Interviewer: An aspartate lies among an arginine and several hydrophobic side chains on a helical face of our target, a pectinesterase inhibitor domain-containing protein from Orobanchaceae. The target sequence is: MEHFAPHYFLPIAILFLLTPRSFGDTQSLIVKICHQTSDFGFCQNTFNKHLFNPETDTKGLSQIAVTQTLIHATNTKIFISKAIRSEKDVELQNLYKICEVGYENLVGQFTDANFAFGRGDIRSMLFYVGKCERFVTDCQYVMGNQAPQLDVQNAQNRVLVQMSLFSGQLIG

The starting binder is this nanobody: QVQLVESGGGLVQAGGSLRLSCAASGFLSSRSYMAWYRQAPGKEREWVAAILPSVDFTKYADSVKGRFTISRDNAKNTVYLQMNSLKPEDTAVYYCYVLQGDYYWGQGTQVTVSA

Predicted starting complex, target first:
């Protein structure tokens, strides 16, 4: 029984100091970022769903946010393109075309942001990301409540843009 | 790069009319999206009207529908906002906005509608 005491002091102390604090720091960063977004729950779930390691710093969180924004915005652009092709009401079709312009730009800016992030240029990444909430707002203004599924996607893309901005601001 | 210069603002009596112009310098894509926004003191900038020139489509905020008309002169690279039946609540700084590859704002032009 006494052979156990010395080994337990060292391994337990090291494990406790390294594992709980590192995991808590990641979750604290996620909470800090997500409180600044328009949907805390979507933000938190998105980060946690895509964590590669439980010990993820601000750069790792920013990579998740930028990547998920690019994926979601691209899927929304594809949805809009399909809606344009199938919509019979000319006015609503033209509203989708306005949204397509916005999402073409959102995808383009996030492509540039991802490239800047990959080379360590956080200032340029933040410049590109910081422009993008406007593109979602443009679509929301003209569409109003005429496209409920697009309304959901717009809300989600807004949060993803905010996640990218606020996580990136913590890096530097 | 695109630079936008608004003009045509001023002081007008309620019920009057103004025509705002937005002259673009530089290349405007045929697929550009153009709009007018306005901002009253202490309020957020709000969308007023939009034009998608590629299909000659216009859309208006409910608050200005029937009173304002957005148009484009393709030859002059200029977007217009004809404002009729002006009300004191139309008082704001009016901004031209262009979206093509990036977005661009003008410096704004003041419109003041007196009772």
């Amino acid at each position: 029984m006494e052979h156990f005491a010395p080994h337990y002091f060292l391994p337990i102390a090291i494990l406790f100091l390294l594992t709980p604090r590192s995991f808590g720091d990641t979750q604290s960063l996620i909470v800090k970022i997500c409180h600044q977004t328009s949907d805390f729950g979507f933000c938190q779930n998105t980060f946690n769903k895509h964590l590669f390691n439980p010990e993820t710093d601000t750069k790792g969180l920013s990579q998740i946010a930028v990547t998920q924004t690019l994926i979601h915005a691209t899927n929304t652009k594809i949805f809009i393109s399909k809606a344009i092709r199938s919509e019979k009401d000319v006015e609503l079709q033209n509203l989708y075309k306005i949204c397509e312009v916005g999402y073409e730009n959102l995808v383009g800016q996030f492509t540039d942001a991802n490239f800047a992030f990959g080379r360590g240029d956080i200032r340029s990444m933040l410049f590109y990301v910081g422009k993008c909430e406007r593109f979602v707002t443009d679509c929301q203004y003209v569409m109003g409540n005429q496209a409920p599924q697009l309304d959901v996607q717009n809300a989600q893309n807004r949060v993803l843009v905010q996640m990218s901005l606020f996580s990136g601001q913590l890096i530097g | 790069q695109v630079q936008l210069v608004e003009s045509g603002g001023g002081l007008v009596q309620a019920g009057g009319s103004l025509r705002l112009s937005c002259a673009a310098s530089g290349f405007l894509s045929s697929r550009s999206y153009m709009a007018w926004y306005r901002q009253a003191p202490g309020k957020e900038r709000e969308w007023v009207a939009a034009i998608l020139p590629s299909v000659d489509f216009t859309k208006y905020a409910d608050s200005v529908k029937g009173r304002f008309t957005i148009s484009r002169d393709n030859a002059k690279n200029t977007v217009y906002l004809q404002m009729n039946s002006l009300k004191p609540e139309d008082t704001a700084v009016y901004y031209c906005y262009v979206l093509q590859g990036d977005y661009y704002w003008g410096q704004g032009t003041q419109v003041t509608v007196s009772a």

Numbering runs sequentially along each chain, with no antibody scheme. How do the two meet?

Designer: Every structure and outcome here is a computed prediction about the interface, and none is measured. That aspartate, the target's Asp138, touches binder Tyr33, Tyr37 and Tyr97. CDR2 covers the target around Ile98, while CDR3 reaches its Asn105, Lys131 and Phe135.

Interviewer: We begin with R31K/P53A/G101N. Binder Arg31 grazes target Val101, Pro53 has no steady contact, and Gly101 hydrogen-bonds through its backbone to target Asn105 and Gln109. What happens?

Designer: The modelled interface improves, making this the current lead. Lys31 and Ala53 add little contact, and Asn101 only brushes glycine's former partners, but binder Gln100 gains a backbone hydrogen bond to target Asn105. The contacts don't clearly explain the gain.

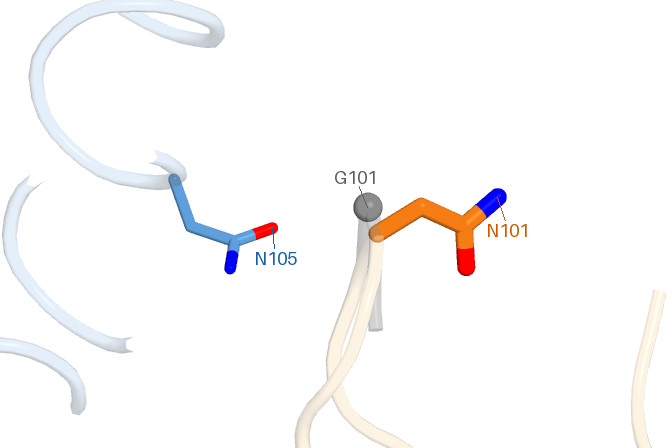
G101N beside target Asn105, with the old side chain gray, the new one orange and target residues blue. These views use one predicted model apiece and draw its polar contacts as dashes; the text counts only contacts that most of the models share.

Interviewer: What about Y33F/F57N/L99M? Tyr33 in CDR1 contacts target Ile98, Asp138 and Val142. Phe57 in CDR2 covers target Glu91, Asn94, Leu95 and Ile98, and Leu99 in CDR3 meets target Val101, Asn105, Phe135 and Asp138.

Designer: It ranks far lower, with no reliable placement on the target. Putting a small amide where a ring covered hydrophobic surface may be costly, though any of the three could contribute.

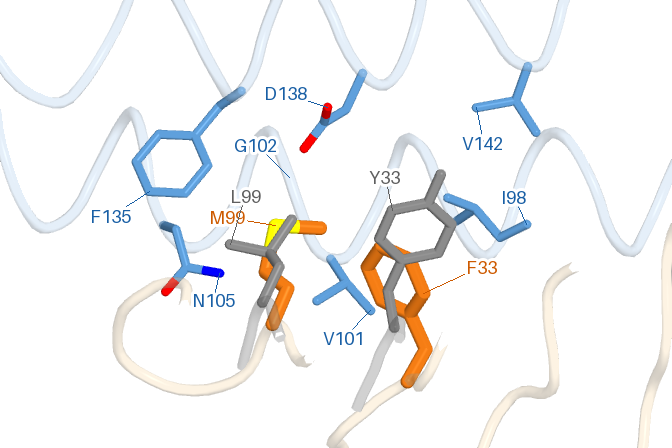
L99M and Y33F near target Ile98, Val101, Phe135 and Asp138.

Interviewer: Take V55T/L99P/Y103M. Val55 in CDR2 skims target Asn94 and Lys97, Leu99 sits as before, and Tyr103 in CDR3 lies against target Lys131, Arg134 and Phe135.

Designer: Predicted affinity rises, and this becomes the current lead. Thr55, about valine's size but with a hydroxyl, hydrogen-bonds to target Asn94. Pro99 rests on target Phe135 and bonds through its backbone to Asn105, while Met103 keeps tyrosine's partners. Binder Tyr33 gains a hydrogen bond to target Asp138, though Tyr37 loses one to Arg134. The new polar contacts plausibly help.

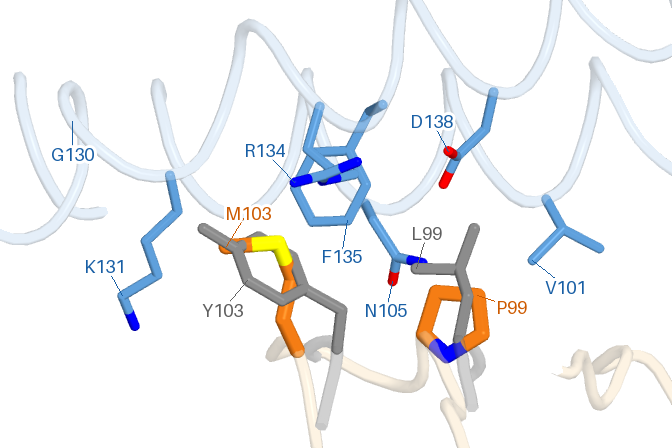
L99P and Y103M near target Asn105, Lys131, Arg134 and Phe135.

Interviewer: And K31R/Y33R? In this lead's model, Lys31 forms a salt bridge with target Glu104, and Tyr33 contacts target Ile98 and Val101 while bonding to Asp138.

Designer: The modelled interface deteriorates sharply, and no trustworthy pose emerges. Arg31 was present in the starting design, so I suspect Arg33. It could pair with an aspartate, but may replace the ring poorly against hydrophobic neighbours.

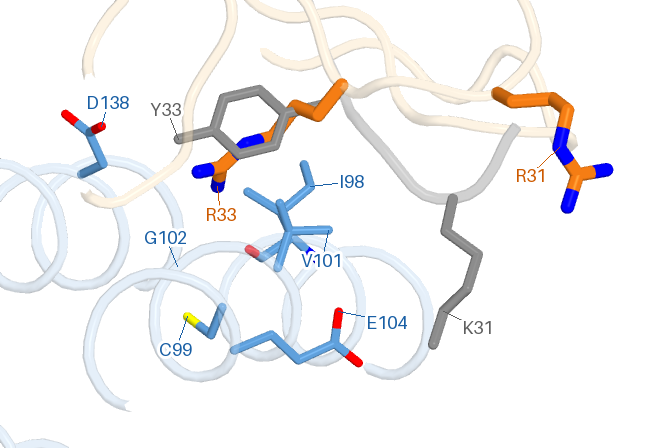
Y33R and K31R overlaid on the earlier pose, near target Ile98, Val101, Glu104 and Asp138.

Interviewer: How about P99V/M103E? Pro99 engages target Asn105 and Phe135, and Met103 touches target Lys131, Arg134 and Phe135.

Designer: This mutant ranks higher and takes over as the current lead. Val99 nestles against target Val101, Asn105 and Phe135, while Glu103 contacts Lys131 and Phe135. The loop's hydrogen bonds shift: binder Gln100 and Asp102 now bond to target Asn105 in place of binder Asn101, and Asp102 also bonds to target Gln109. Valine may fill the hydrophobic patch better, and glutamate may suit the positive surroundings, but their effects can't be separated.

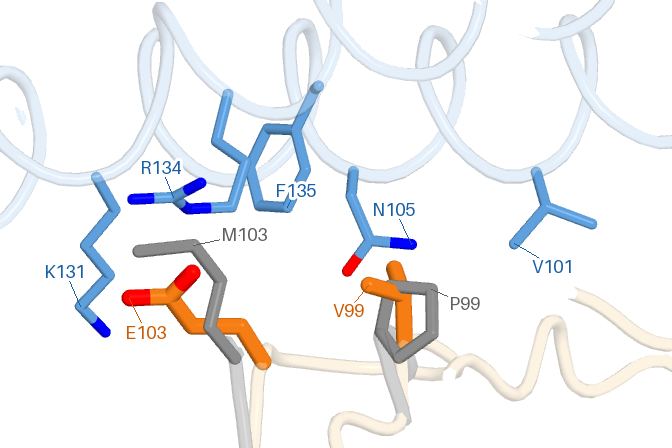
P99V and M103E near target Val101, Asn105, Lys131 and Phe135.

Interviewer: L52Y/T55F/F57L is all in CDR2. Leu52 lies on target Lys97 and Ile98, Thr55 bonds to Asn94, and Phe57 covers the patch around Leu95.

Designer: Predicted affinity falls steeply, and the binder's position is uncertain. The added rings may crowd the helix, phenylalanine cannot make threonine's hydrogen bond, and leucine offers less surface at 57.

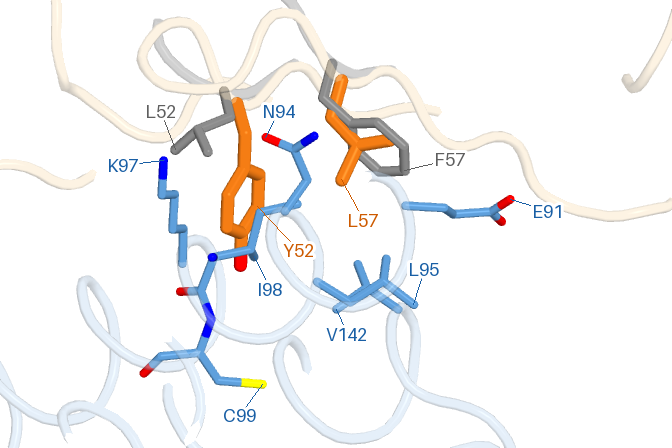
L52Y and F57L overlaid on the earlier pose, near target Asn94, Leu95, Lys97 and Ile98.

Interviewer: What does Y33F/F57H/E103D do? Tyr33 bonds to target Asp138, Phe57 covers Leu95 and Ile98, and Glu103 touches Lys131 and Phe135.

Designer: It is predicted to be very harmful, leaving no dependable pose. These look conservative, yet they remove a bonding hydroxyl, put a polar ring against hydrophobic residues and shorten a contacting side chain.

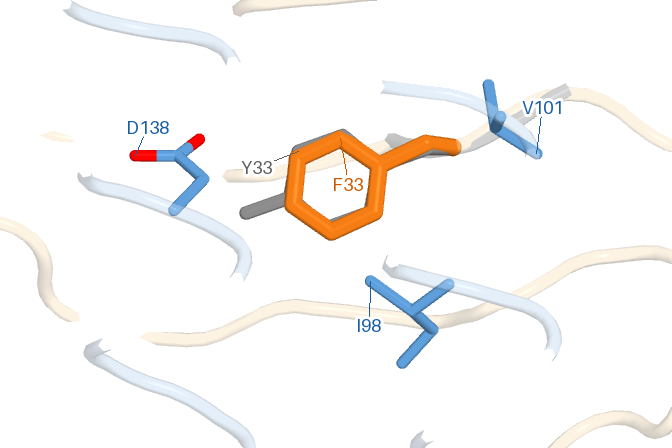
Y33F overlaid on the earlier pose, near target Ile98, Val101 and Asp138.

Interviewer: Consider K31S/V99R/E103A. Lys31 now just grazes target Val101, Val99 sits between target Val101, Asn105 and Phe135, and Glu103 meets Lys131 and Phe135.

Designer: It ranks much lower. Ser31 remains marginal, and Ala103 only brushes target Arg134. Arg99 touches target Phe135, bonds to the Ile98 backbone and forms a salt bridge with Asp138, but binder Tyr33 loses its hydrogen bond to that aspartate. The arginine may be displacing a useful partner, so a new salt bridge need not be a net gain.

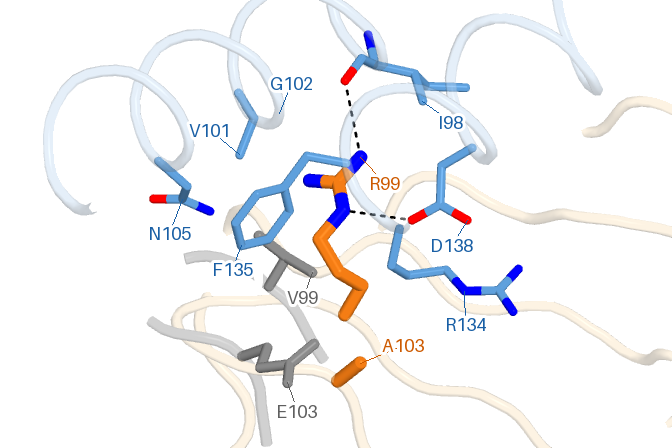
V99R and E103A near target Ile98, Arg134, Phe135 and Asp138.

Interviewer: And Y33Q/L52S/F57M? All three original residues touch target Ile98.

Designer: The modelled interface deteriorates badly, with no settled docking arrangement. Losing two rings and a leucine probably strips much of the cover from that isoleucine.

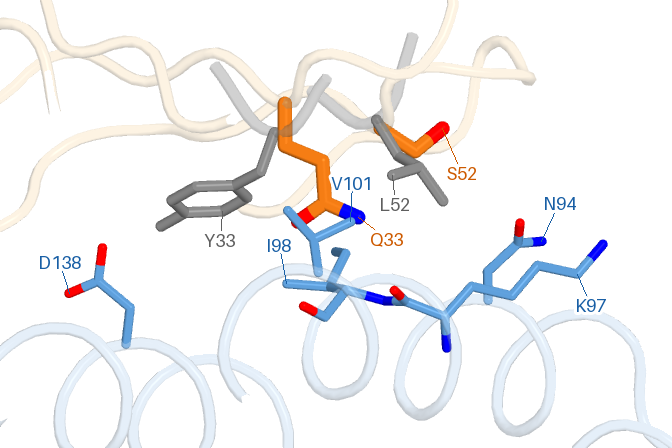
Y33Q and L52S overlaid on the earlier pose, near target Lys97, Ile98 and Asp138.

Interviewer: T55R/V99I replaces the threonine bonded to target Asn94 and the valine against target Val101, Asn105 and Phe135.

Designer: Predicted affinity falls a long way, and the pose is unreliable. Arginine would bring bulk and positive charge near target Lys97. Leucine fitted at 99 earlier, so size alone is a weak argument against isoleucine, though its branching could matter.

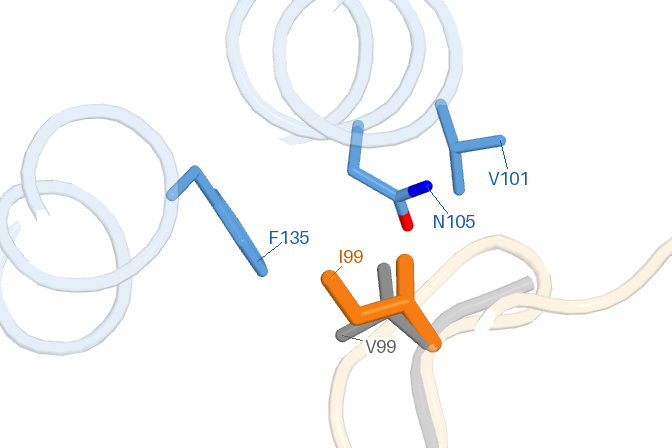
V99I overlaid on the earlier pose, near target Val101, Asn105 and Phe135.

Interviewer: What of Y33F/Y97F/Q100N? Tyr33 bonds to target Asp138. In CDR3, Tyr97 leans on target Arg134, and Gln100's backbone bonds to Asn105.

Designer: This ranks far below the current lead and yields no convincing pose. Both tyrosines lose their hydroxyls near target Asp138, which may leave its charge poorly satisfied.

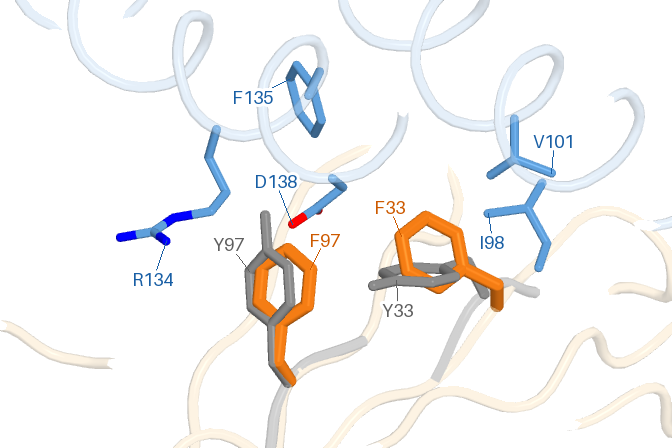
Y33F and Y97F near target Ile98, Arg134 and Asp138.

Interviewer: L52V/E103D shortens the leucine on target Lys97 and Ile98, and the glutamate on target Lys131 and Phe135.

Designer: The pair is predicted to be strongly harmful, and the binder cannot be placed with confidence. Each keeps its chemical class, so lost reach is a plausible cause.

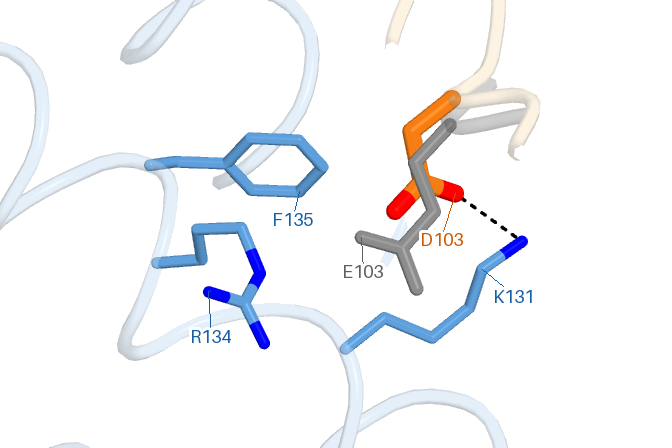
E103D near target Lys131, Arg134 and Phe135.

Interviewer: How does Y33R/F57Q/D102L fare? Both rings touch target Ile98. Asp102 in CDR3 bonds to target Asn105 and Gln109 and forms a salt bridge with Lys131.

Designer: It ranks far lower, without a credible pose. The likely trouble is mismatched chemistry: polar groups on the hydrophobic patch, and a leucine where a charge was paired.

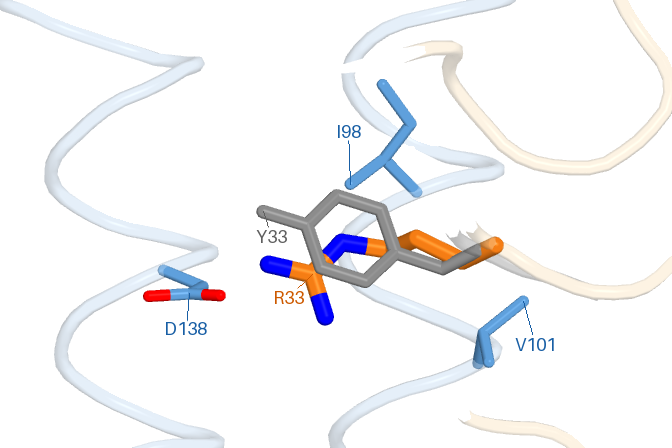
Y33R overlaid on the earlier pose, near target Ile98, Val101 and Asp138.

Interviewer: Take Y97L/D102Y/E103D. Tyr97 rests on target Arg134, Asp102 pairs with Lys131 and bonds to Asn105 and Gln109, and Glu103 touches Lys131 and Phe135.

Designer: Predicted affinity falls. Leu97 hardly reaches target Arg134. Tyr102 keeps the backbone bond to target Asn105 but merely rests against Gln109 and Lys131. Asp103 takes over the salt bridge and loses target Phe135, so the charge pairing survives while packing seems to suffer. Since Asp103 allows a pose here, Val52 looks more suspect in L52V/E103D.

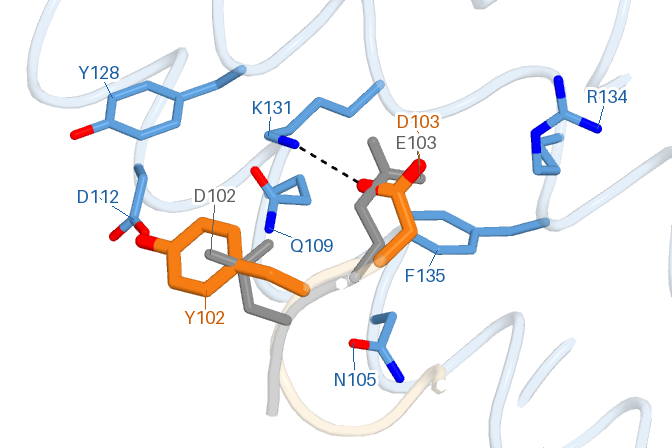
D102Y and E103D near target Asn105, Gln109, Lys131 and Phe135.

Interviewer: And Y33W/T55N/D102N? The old side chains bond to target Asp138, Asn94, and Gln109 and Lys131, respectively.

Designer: The modelled interface deteriorates. Trp33 keeps the packing on target Ile98, Val101 and Asp138 but lacks the hydrogen bond. Asn55 still bonds to target Asn94, while Asn102 loses Gln109 and makes only a hydrogen bond to Lys131. Those losses probably outweigh gains elsewhere, such as binder Lys31 pairing with target Glu104.

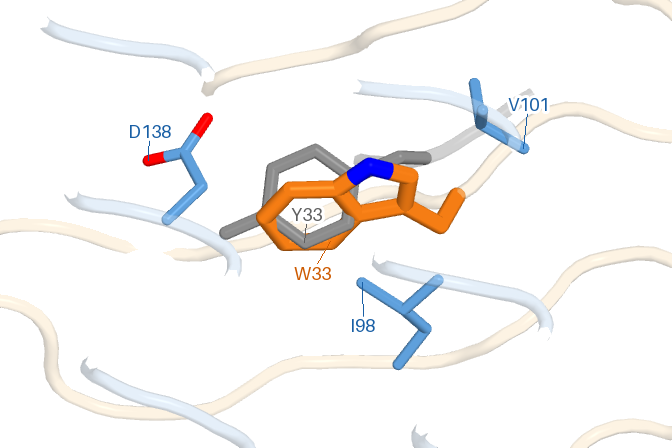
Y33W near target Ile98, Val101 and Asp138.

Interviewer: What about K31S/T55I/E103H? Lys31 skims target Val101, Thr55 bonds to Asn94, and Glu103 contacts Lys131 and Phe135.

Designer: This mutant ranks much lower. Ser31 stays peripheral. His103 bonds to the backbone of target Lys131 and adds contact with Arg134, but Ile55 touches Asn94 without a hydrogen bond, and binder Tyr33 loses its bond to target Asp138. Those missing bonds may matter, though they hardly explain so large a drop.

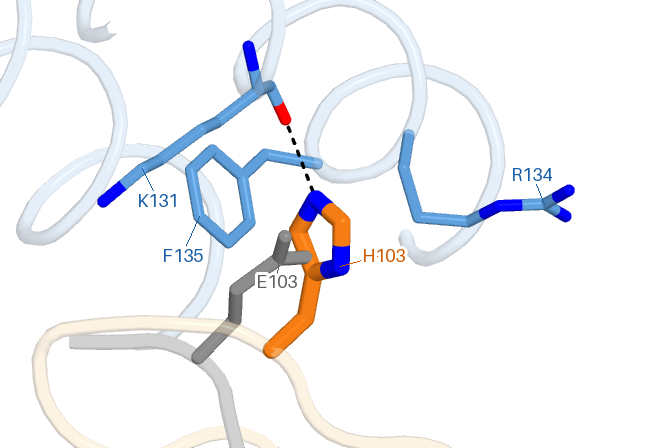
E103H near target Lys131, Arg134 and Phe135.

Interviewer: Consider Y33F/T55Y/K59V. Tyr33 and Thr55 bond to target Asp138 and Asn94, and Lys59 in CDR2 rests on target Val142.

Designer: It is predicted to be severely harmful, with no clear pose. The hydroxyl at 33 is gone again, tyrosine may be too large at 55, and valine may fall short of the target at 59.

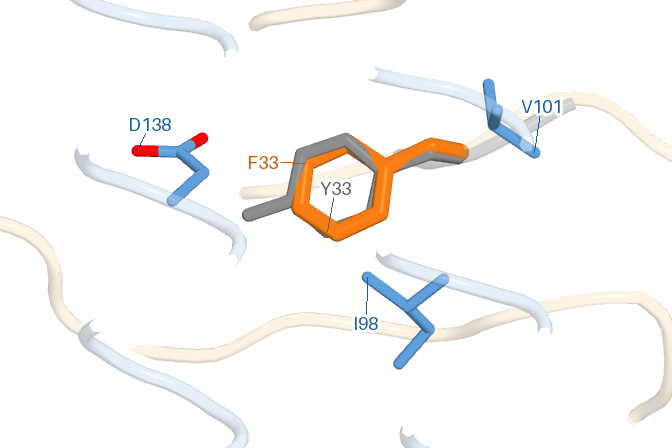
Y33F overlaid on the earlier pose, near target Ile98, Val101 and Asp138.

Interviewer: Which design comes out best overall?

Designer: The lead reached with P99V/M103E. It carries R31K/P53A/V55T/L99V/G101N/Y103E relative to the start, ranks far higher, and has a confidently predicted interface. Its sequence is: QVQLVESGGGLVQAGGSLRLSCAASGFLSSKSYMAWYRQAPGKEREWVAAILASTDFTKYADSVKGRFTISRDNAKNTVYLQMNSLKPEDTAVYYCYVVQNDEYWGQGTQVTVSA

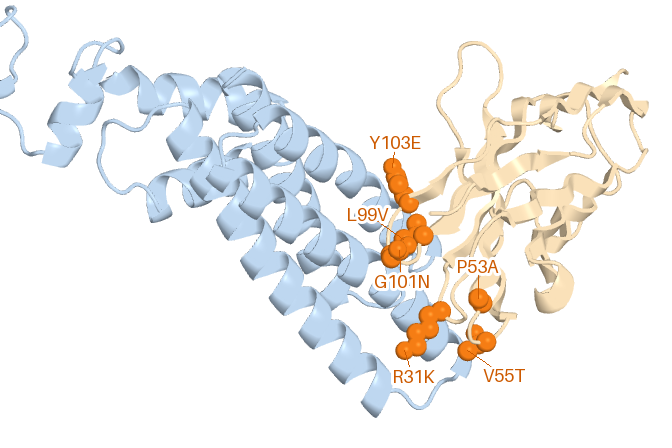
The final complex, with the target pale blue, the binder pale orange and side chains that differ from the start as orange spheres.

Interviewer: So what does this target want from a binder?

Designer: The substitutions came in groups, so individual preferences are inferences. The predictions favor binder Tyr33, whose ring covers target Ile98 and Val101 while its hydroxyl reaches Asp138, and Leu52 and Phe57 around the same isoleucine. Every mutant altering any of those three ranks lower. Framework Tyr37 bonds to target Arg134 and Asp138, and Trp47 covers Tyr141 and Val142, though neither was varied.

They also favor a small hydrogen-bonding residue such as threonine at binder position 55, facing target Asn94. In CDR3, they favor tyrosine at 97 against target Arg134, a compact hydrophobic residue such as valine at 99 against Phe135, and backbone bonds to Asn105. Aspartate at 102 pairs with target Lys131, while 103 accepts varied side chains long enough to reach Phe135, with glutamate in the best design.

They argue against bulk at 55, arginine at 33 or 99, thinning the cover over target Ile98, and giving up Tyr33's hydrogen bond to target Asp138.